# Side chains at the interface of a minibinder and an ABC transporter ATPase

Our target is an ABC transporter ATPase from Bacteroidota.

Target sequence: MYTNFNDLDKSSRLWVYQADRPFTEEEKQFVLQNGKVFVENWTAHNKALNSSIDVKYNQFIVLSVDETKAPATGCSIDKSVHFIKALENELKINLLDKSKIAFLKNGEVVLEKLSSIKSKVESGEISESLMTFNNMVTTKDEFDKNWLIPASESWMARFFKLEA

Starting minibinder: SMAEIVILQAVIPLAKRAIKANEAGASAKTVQAKIDFLFIMVMDVRKSVPRKALKVARKLKASNDSKEQLRLAKKLKKLLQQQLKKVQ

Modelled complex:
Amino acid sequence: MYTNFNDLDKSSRLWVYQADRPFTEEEKQFVLQNGKVFVENWTAHNKALNSSIDVKYNQFIVLSVDETKAPATGCSIDKSVHFIKALENELKINLLDKSKIAFLKNGEVVLEKLSSIKSKVESGEISESLMTFNNMVTTKDEFDKNWLIPASESWMARFFKLEA
Amino acid sequence: SMAEIVILQAVIPLAKRAIKANEAGASAKTVQAKIDFLFIMVMDVRKSVPRKALKVARKLKASNDSKEQLRLAKKLKKLLQQQLKKVQ
């Protein structure tokens, strides 16, 4: 059963899928339209999940479930990953690679290799105030509070401490 | 029902995309990706589509021949469109 993302309970479980490039407007509408059909038919033990799908910044798919009615199962989660992989093939896009870190620069999403983050912090290319996307959030409450945050408040915080 | 209408209105365009790619001479990989997505979506909504449409979708997924794929995709589209008319 589809629910608008903003109406989901704060405890709702969620997954963020970061694309390796921006969606076109047509691709965004394709994801939303087919994603809505997916979540309307998404079940656990033959019970409809209270769920949502959204696209943020033309770069992130956010899939969410309010488990207070019916919890997702391993089979339910497997079906959602199958849907994401099918989107990857249809759109020729990567949604599952976790080796890139996203930043918001001048209203645009910019991706950096995870392997280059330390050196870019040390050089000053990544400043403390540069906004980044914490895709490790697991609940709606965490998403609303801690998804888009300054680099100094993220997992990168360790690289900004201890300086002369 | 309204749910059936929404579902059919979403899956019919997926059949059209597969047909268009095949008729335009897109690569076998591109056509197969569209057939695979169509198949996944049809099977996810299997309770809301006719059994004959499910049989055609399975034959389409199993096909390796471009002409057969085109014929089966057109047949699937027609069956879904006929069902949409019935439930509107």

Nothing here is measured at the bench: the structures and all effects on binding are a model's predictions.

## Binder helices 1 and 2 along the target's Phe30 to Asn41 stretch

We begin with L14T, which is predicted to impair binding. In the parent, our best design so far, Leu14 on helix 1 rests against the target's Phe30 and Asn34. With threonine, the model cannot place the binder reliably. Threonine is shorter and branches at its beta carbon, so it may both reach less far and suit the helix less well.

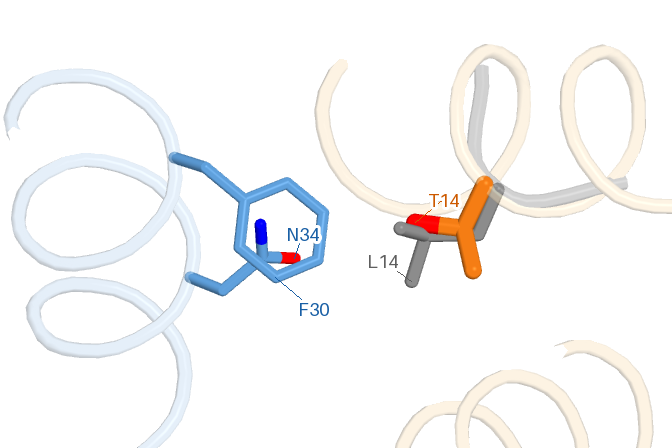
L14T, laid onto the parent's pose, with the old side chain in gray, the new one in orange, and target residues Phe30 and Asn34 in blue. The close-ups each come from a single predicted structure, whose polar contacts are dashed; the text goes by what most predictions agree on, which may be fewer bonds.

With L14N, predicted binding is essentially unchanged. Asparagine trades leucine's packing for a hydrogen bond to the target's Asn34, while the binder's Arg17 loses its salt bridge to target Glu90. Gain and loss plausibly cancel, and we keep leucine.

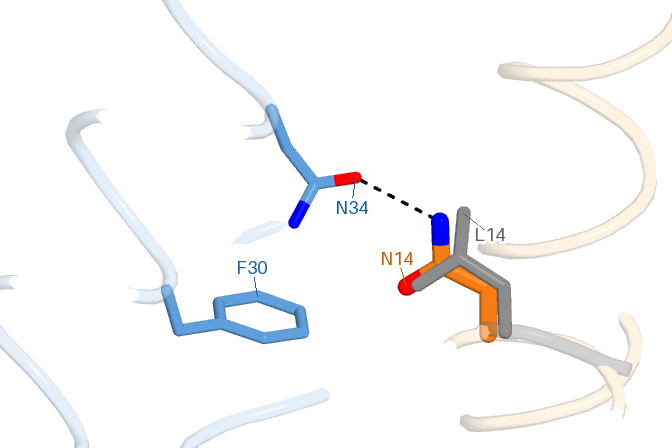
L14N beside the target's Phe30 and Asn34.

On helix 2, M41I is inferior by the score. The parent's Met41 lies against target Asn34, Val37 and Phe83, whereas the variant has no dependable pose. Isoleucine is also hydrophobic, which suggests that methionine's length and flexibility matter here.

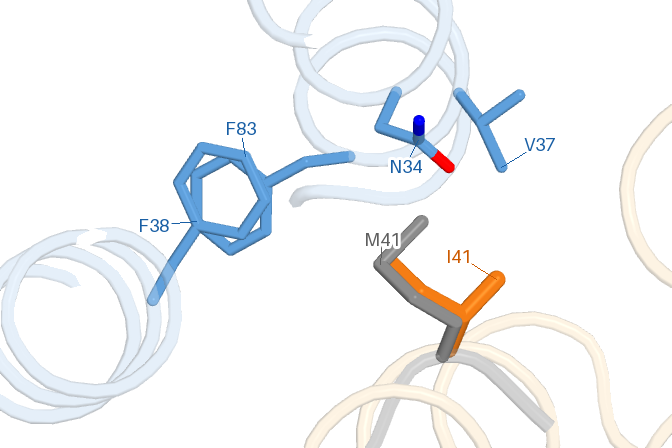
M41I among the target's Asn34, Val37, Phe38 and Phe83.

Near the start of helix 1, A3K is predicted to improve binding greatly. Alanine makes no consistent contact with the target, and lysine only grazes the target's Glu40 and Asn41. A positive charge near that glutamate may help, but so light a contact hardly explains the size of the gain. This variant becomes the parent.

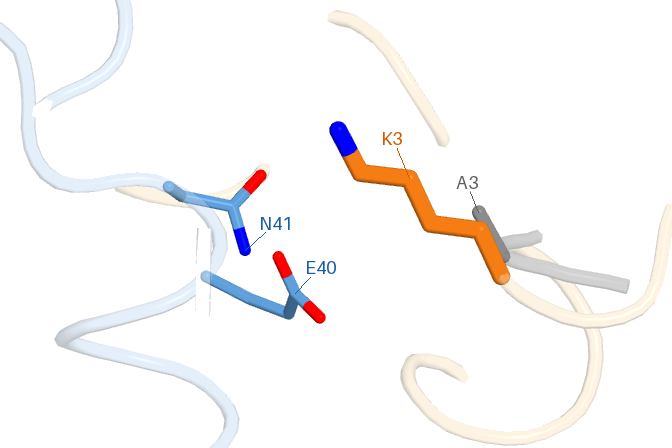
A3K with the target's Glu40 and Asn41.

## The surface around the target's Phe30 and Phe83

In the middle of helix 2, F37I is strongly disfavored by the calculation. The binder's Phe37 spans target Phe30 and Asn34 on one side and Phe83, Ala86, Leu87 and Glu90 on the other. With isoleucine, the binder's placement becomes uncertain, probably because a compact, branched side chain cannot cover the surface that the ring does.

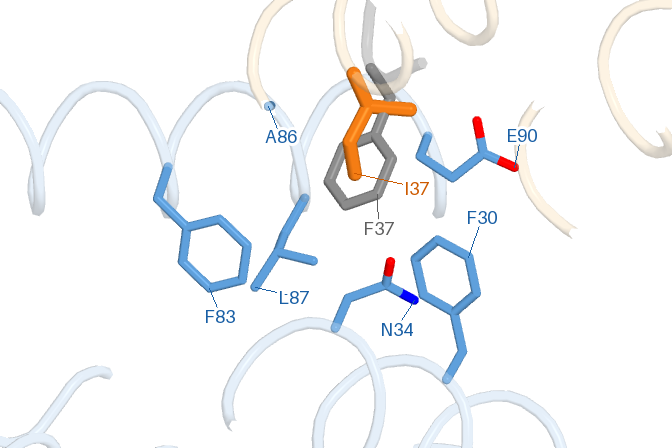
F37I amid the target's Phe30, Asn34, Phe83, Ala86, Leu87 and Glu90.

At the same position, F37D is predicted to weaken binding severely. Again, no trustworthy complex emerges. Besides removing the ring, aspartate would bring a negative charge into a largely hydrophobic patch beside target Glu90, which is likely to be costly. The binder keeps Phe37.

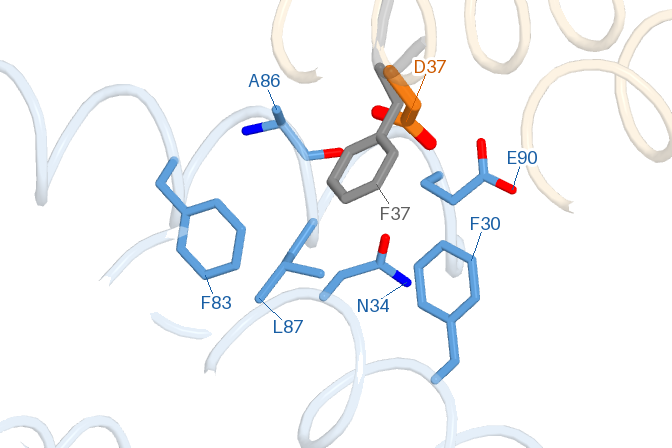
F37D, overlaid on the parent's pose, with target residues including Phe30, Phe83 and Glu90.

Back on helix 1, L14V sharply reduces predicted binding. Leu14 in this parent leans on target Phe30, and with valine the model finds no convincing arrangement. Recall that threonine is also beta-branched, while the tolerated asparagine branches farther out, as leucine does. Shape seems to count for more here than hydrophobicity alone.

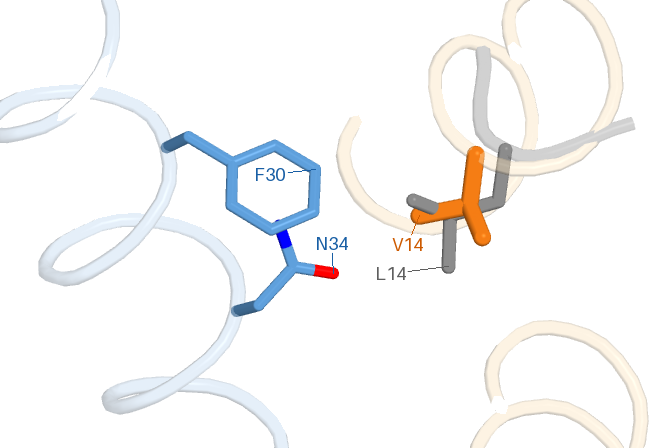
L14V next to the target's Phe30 and Asn34.

Our next mutation, I40S on helix 2, is far inferior by the score. The parent's Ile40 sits against target His82, but the serine variant cannot be positioned with confidence. A small hydroxyl side chain presumably offers too little nonpolar surface for this spot.

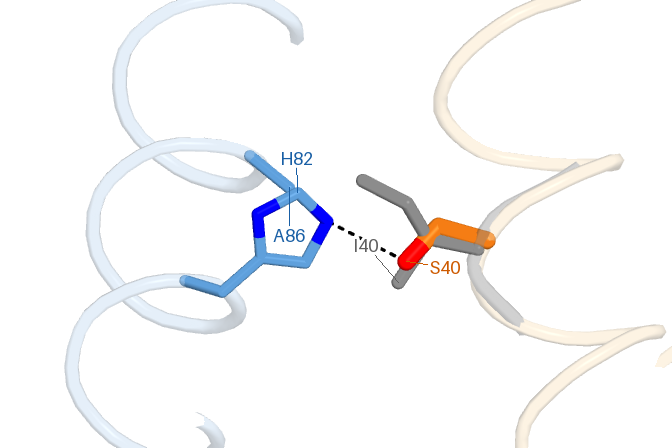
I40S with the target's His82 and Ala86.

The calculation also heavily disfavors M41W. Where methionine fits against target Asn34, Val37 and Phe83, tryptophan leaves the pose in doubt. Its large, rigid ring system may be too much for the space. Together with the isoleucine result, this points to a need for a slender side chain.

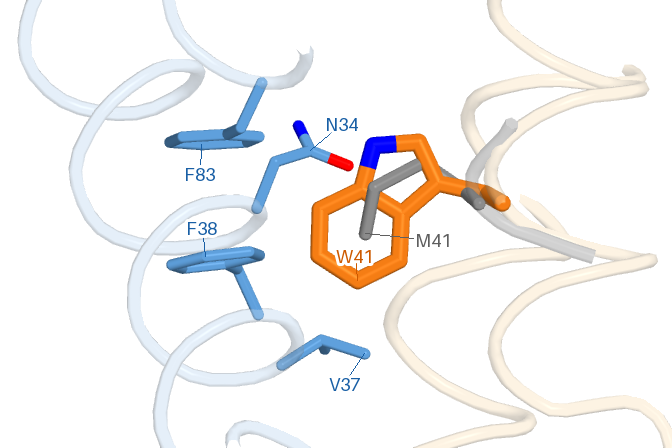
M41W among the target's Asn34, Val37, Phe38 and Phe83.

Now take I40V, which is predicted to strengthen binding substantially. The side chain loses just one carbon, and its contact shifts from the target's His82 to Phe83. Valine may let helix 2 settle better on the hydrophobic surface while keeping the nonpolar character that serine lacks. We carry it forward, so the parent is now A3K/I40V.

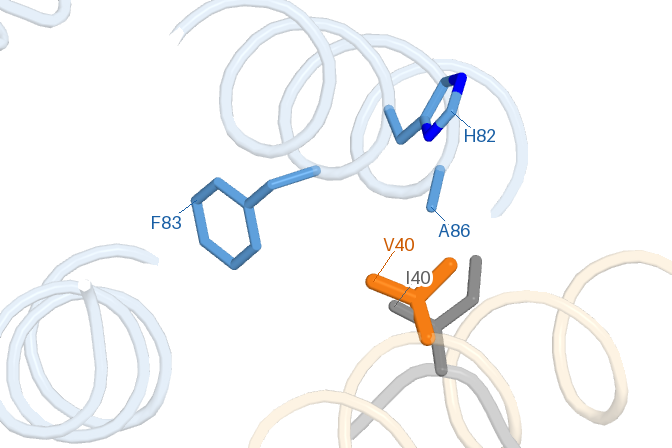
I40V beside the target's His82, Phe83 and Ala86.

## The target-facing side of helix 1

With L14H, predicted binding is reduced. Histidine keeps the contact with target Phe30 and adds a hydrogen bond to target Asn34. Elsewhere, the binder's Lys34 gains packing against target Glu90, but binder Thr30 loses its hydrogen bond to target Lys92. That loss may outweigh the gains, a reminder to judge a new hydrogen bond alongside the rest of the interface.

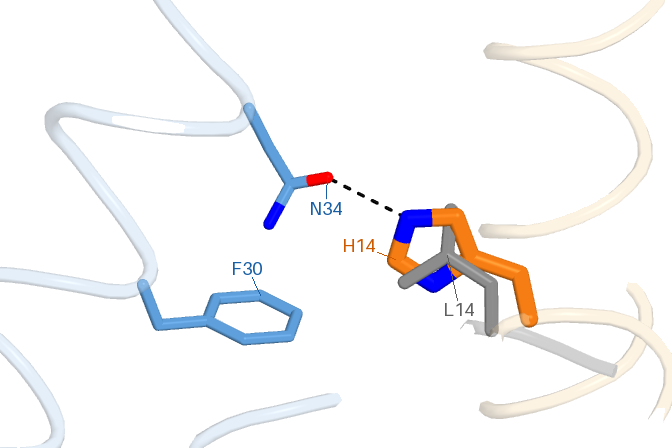
L14H with the target's Phe30 and Asn34.

One helical turn away, A10L is predicted to impair binding markedly. The binder's Ala10 just brushes target Asn34 and Val37, while leucine presses against target Gln33 and Val37. Binder Arg46 also ceases to sit near the like-charged target Lys79. Both changes sound helpful, so the contacts do not explain the result. Perhaps the added bulk disturbs how the helices seat.

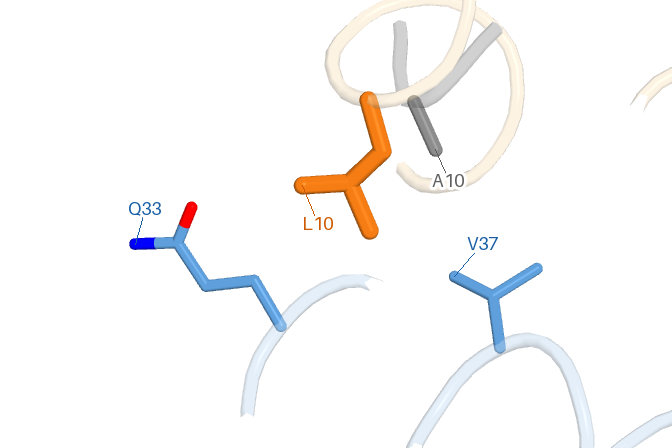
A10L beside the target's Gln33 and Val37.

## The end of helix 2 and beyond

D44A is favored by the calculation. The binder's Asp44 lies against target Phe38 and Asn41, and alanine retains only the Phe38 contact. A likely reason for the gain is that a carboxylate pays a price for shedding water beside an aromatic ring, which a methyl group avoids. Alanine also suits a helix well. The parent becomes A3K/I40V/D44A.

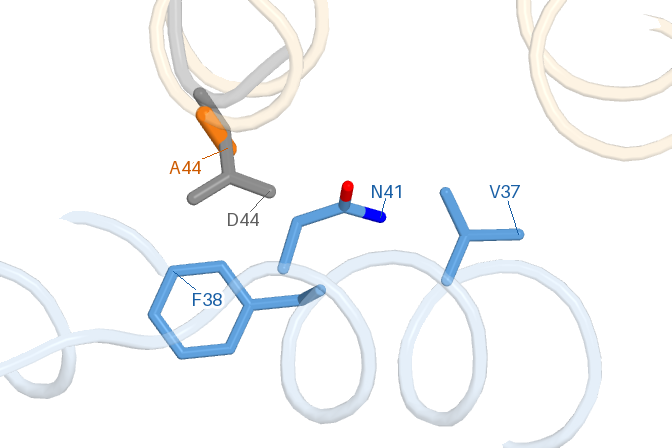
D44A with the target's Val37, Phe38 and Asn41.

In the loop that follows, K47Q leaves predicted binding about the same. The parent's Lys47 forms a hydrogen bond to target Asn46, which glutamine only skims. That bond apparently contributes little, and lysine stays.

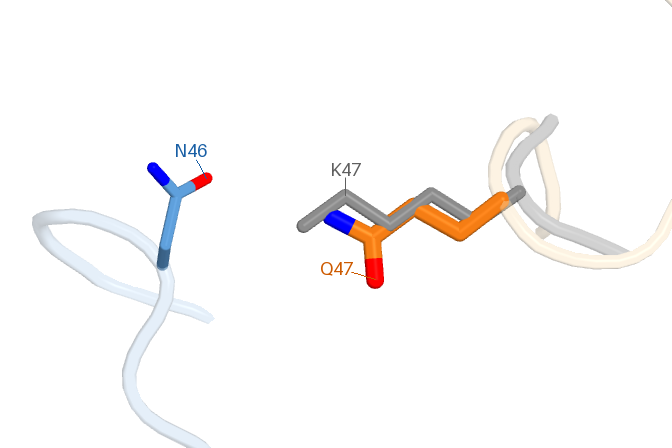
K47Q near the target's Asn46.

Returning to helix 2, we find M41N far inferior by the score. Met41 in this parent contacts target Asn34, Val37, Phe38 and Phe83, and asparagine gives no reliable docked arrangement. A short, polar amide probably cannot replace a long nonpolar chain on this mostly hydrophobic surface.

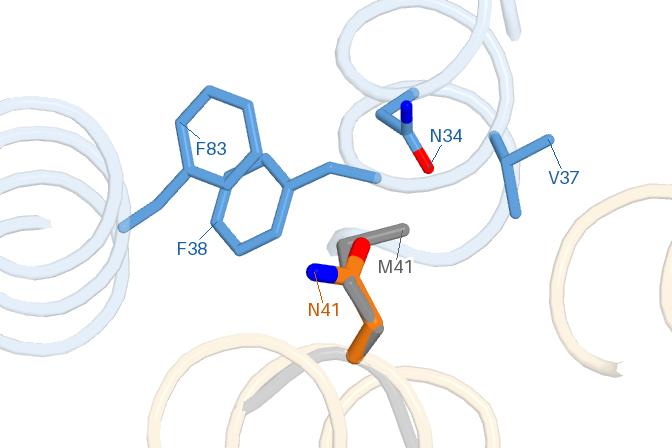
M41N, superimposed on the parent's pose, with the target's Asn34, Val37, Phe38 and Phe83.

On the binder's helix 4, L79K makes no appreciable difference to predicted binding. Neither leucine nor lysine holds a steady contact with the target, which fits the neutral result. The mutation is not carried forward.

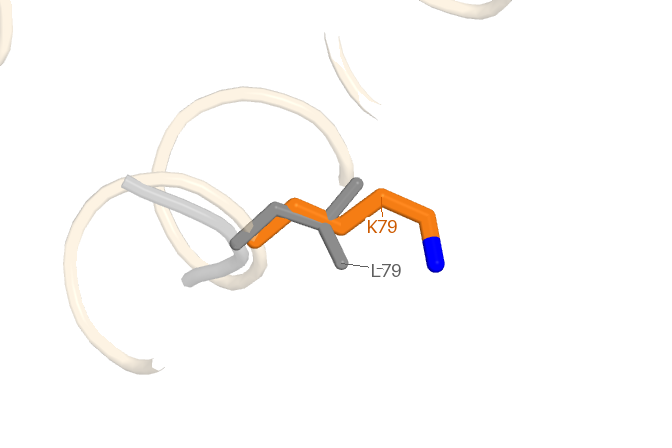
L79K on the binder, with no target residue close enough to be drawn.

## The interface as a whole

The best design overall is A3K/I40V/D44A. It is far superior to the start by the score, and its interface is predicted with confidence.

Final minibinder: SMKEIVILQAVIPLAKRAIKANEAGASAKTVQAKIDFLFVMVMAVRKSVPRKALKVARKLKASNDSKEQLRLAKKLKKLLQQQLKKVQ

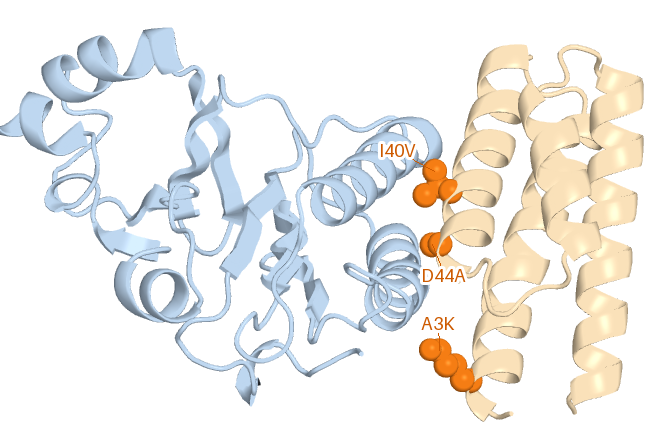
The final complex, with the target in pale blue, the binder in pale orange, and side chains that differ from the start as orange spheres.

So what does this target want from a binder? The predictions favor a hydrophobic center on helix 2. There, the binder's aromatic Phe37 bridges target Phe30 and Phe83, and its long, flexible Met41 reaches target Val37, Phe38 and Phe83. Small nonpolar side chains do best alongside them: valine at binder position 40 and alanine at 44.

On helix 1, the calculation prefers lysine to alanine at position 3 and alanine to leucine at 10. At 14 it favors leucine and tolerates asparagine. Around the rim, binder Arg17 and Lys34 pair with target Glu90, and binder Thr30 with target Lys92, although no trial mutates them.

The predictions argue against beta-branched residues at binder positions 14, 37 and 41, extra bulk at 10 and 41, and short polar or acidic side chains at 37, 40, 41 and 44, where the binder meets the target's hydrophobic surface.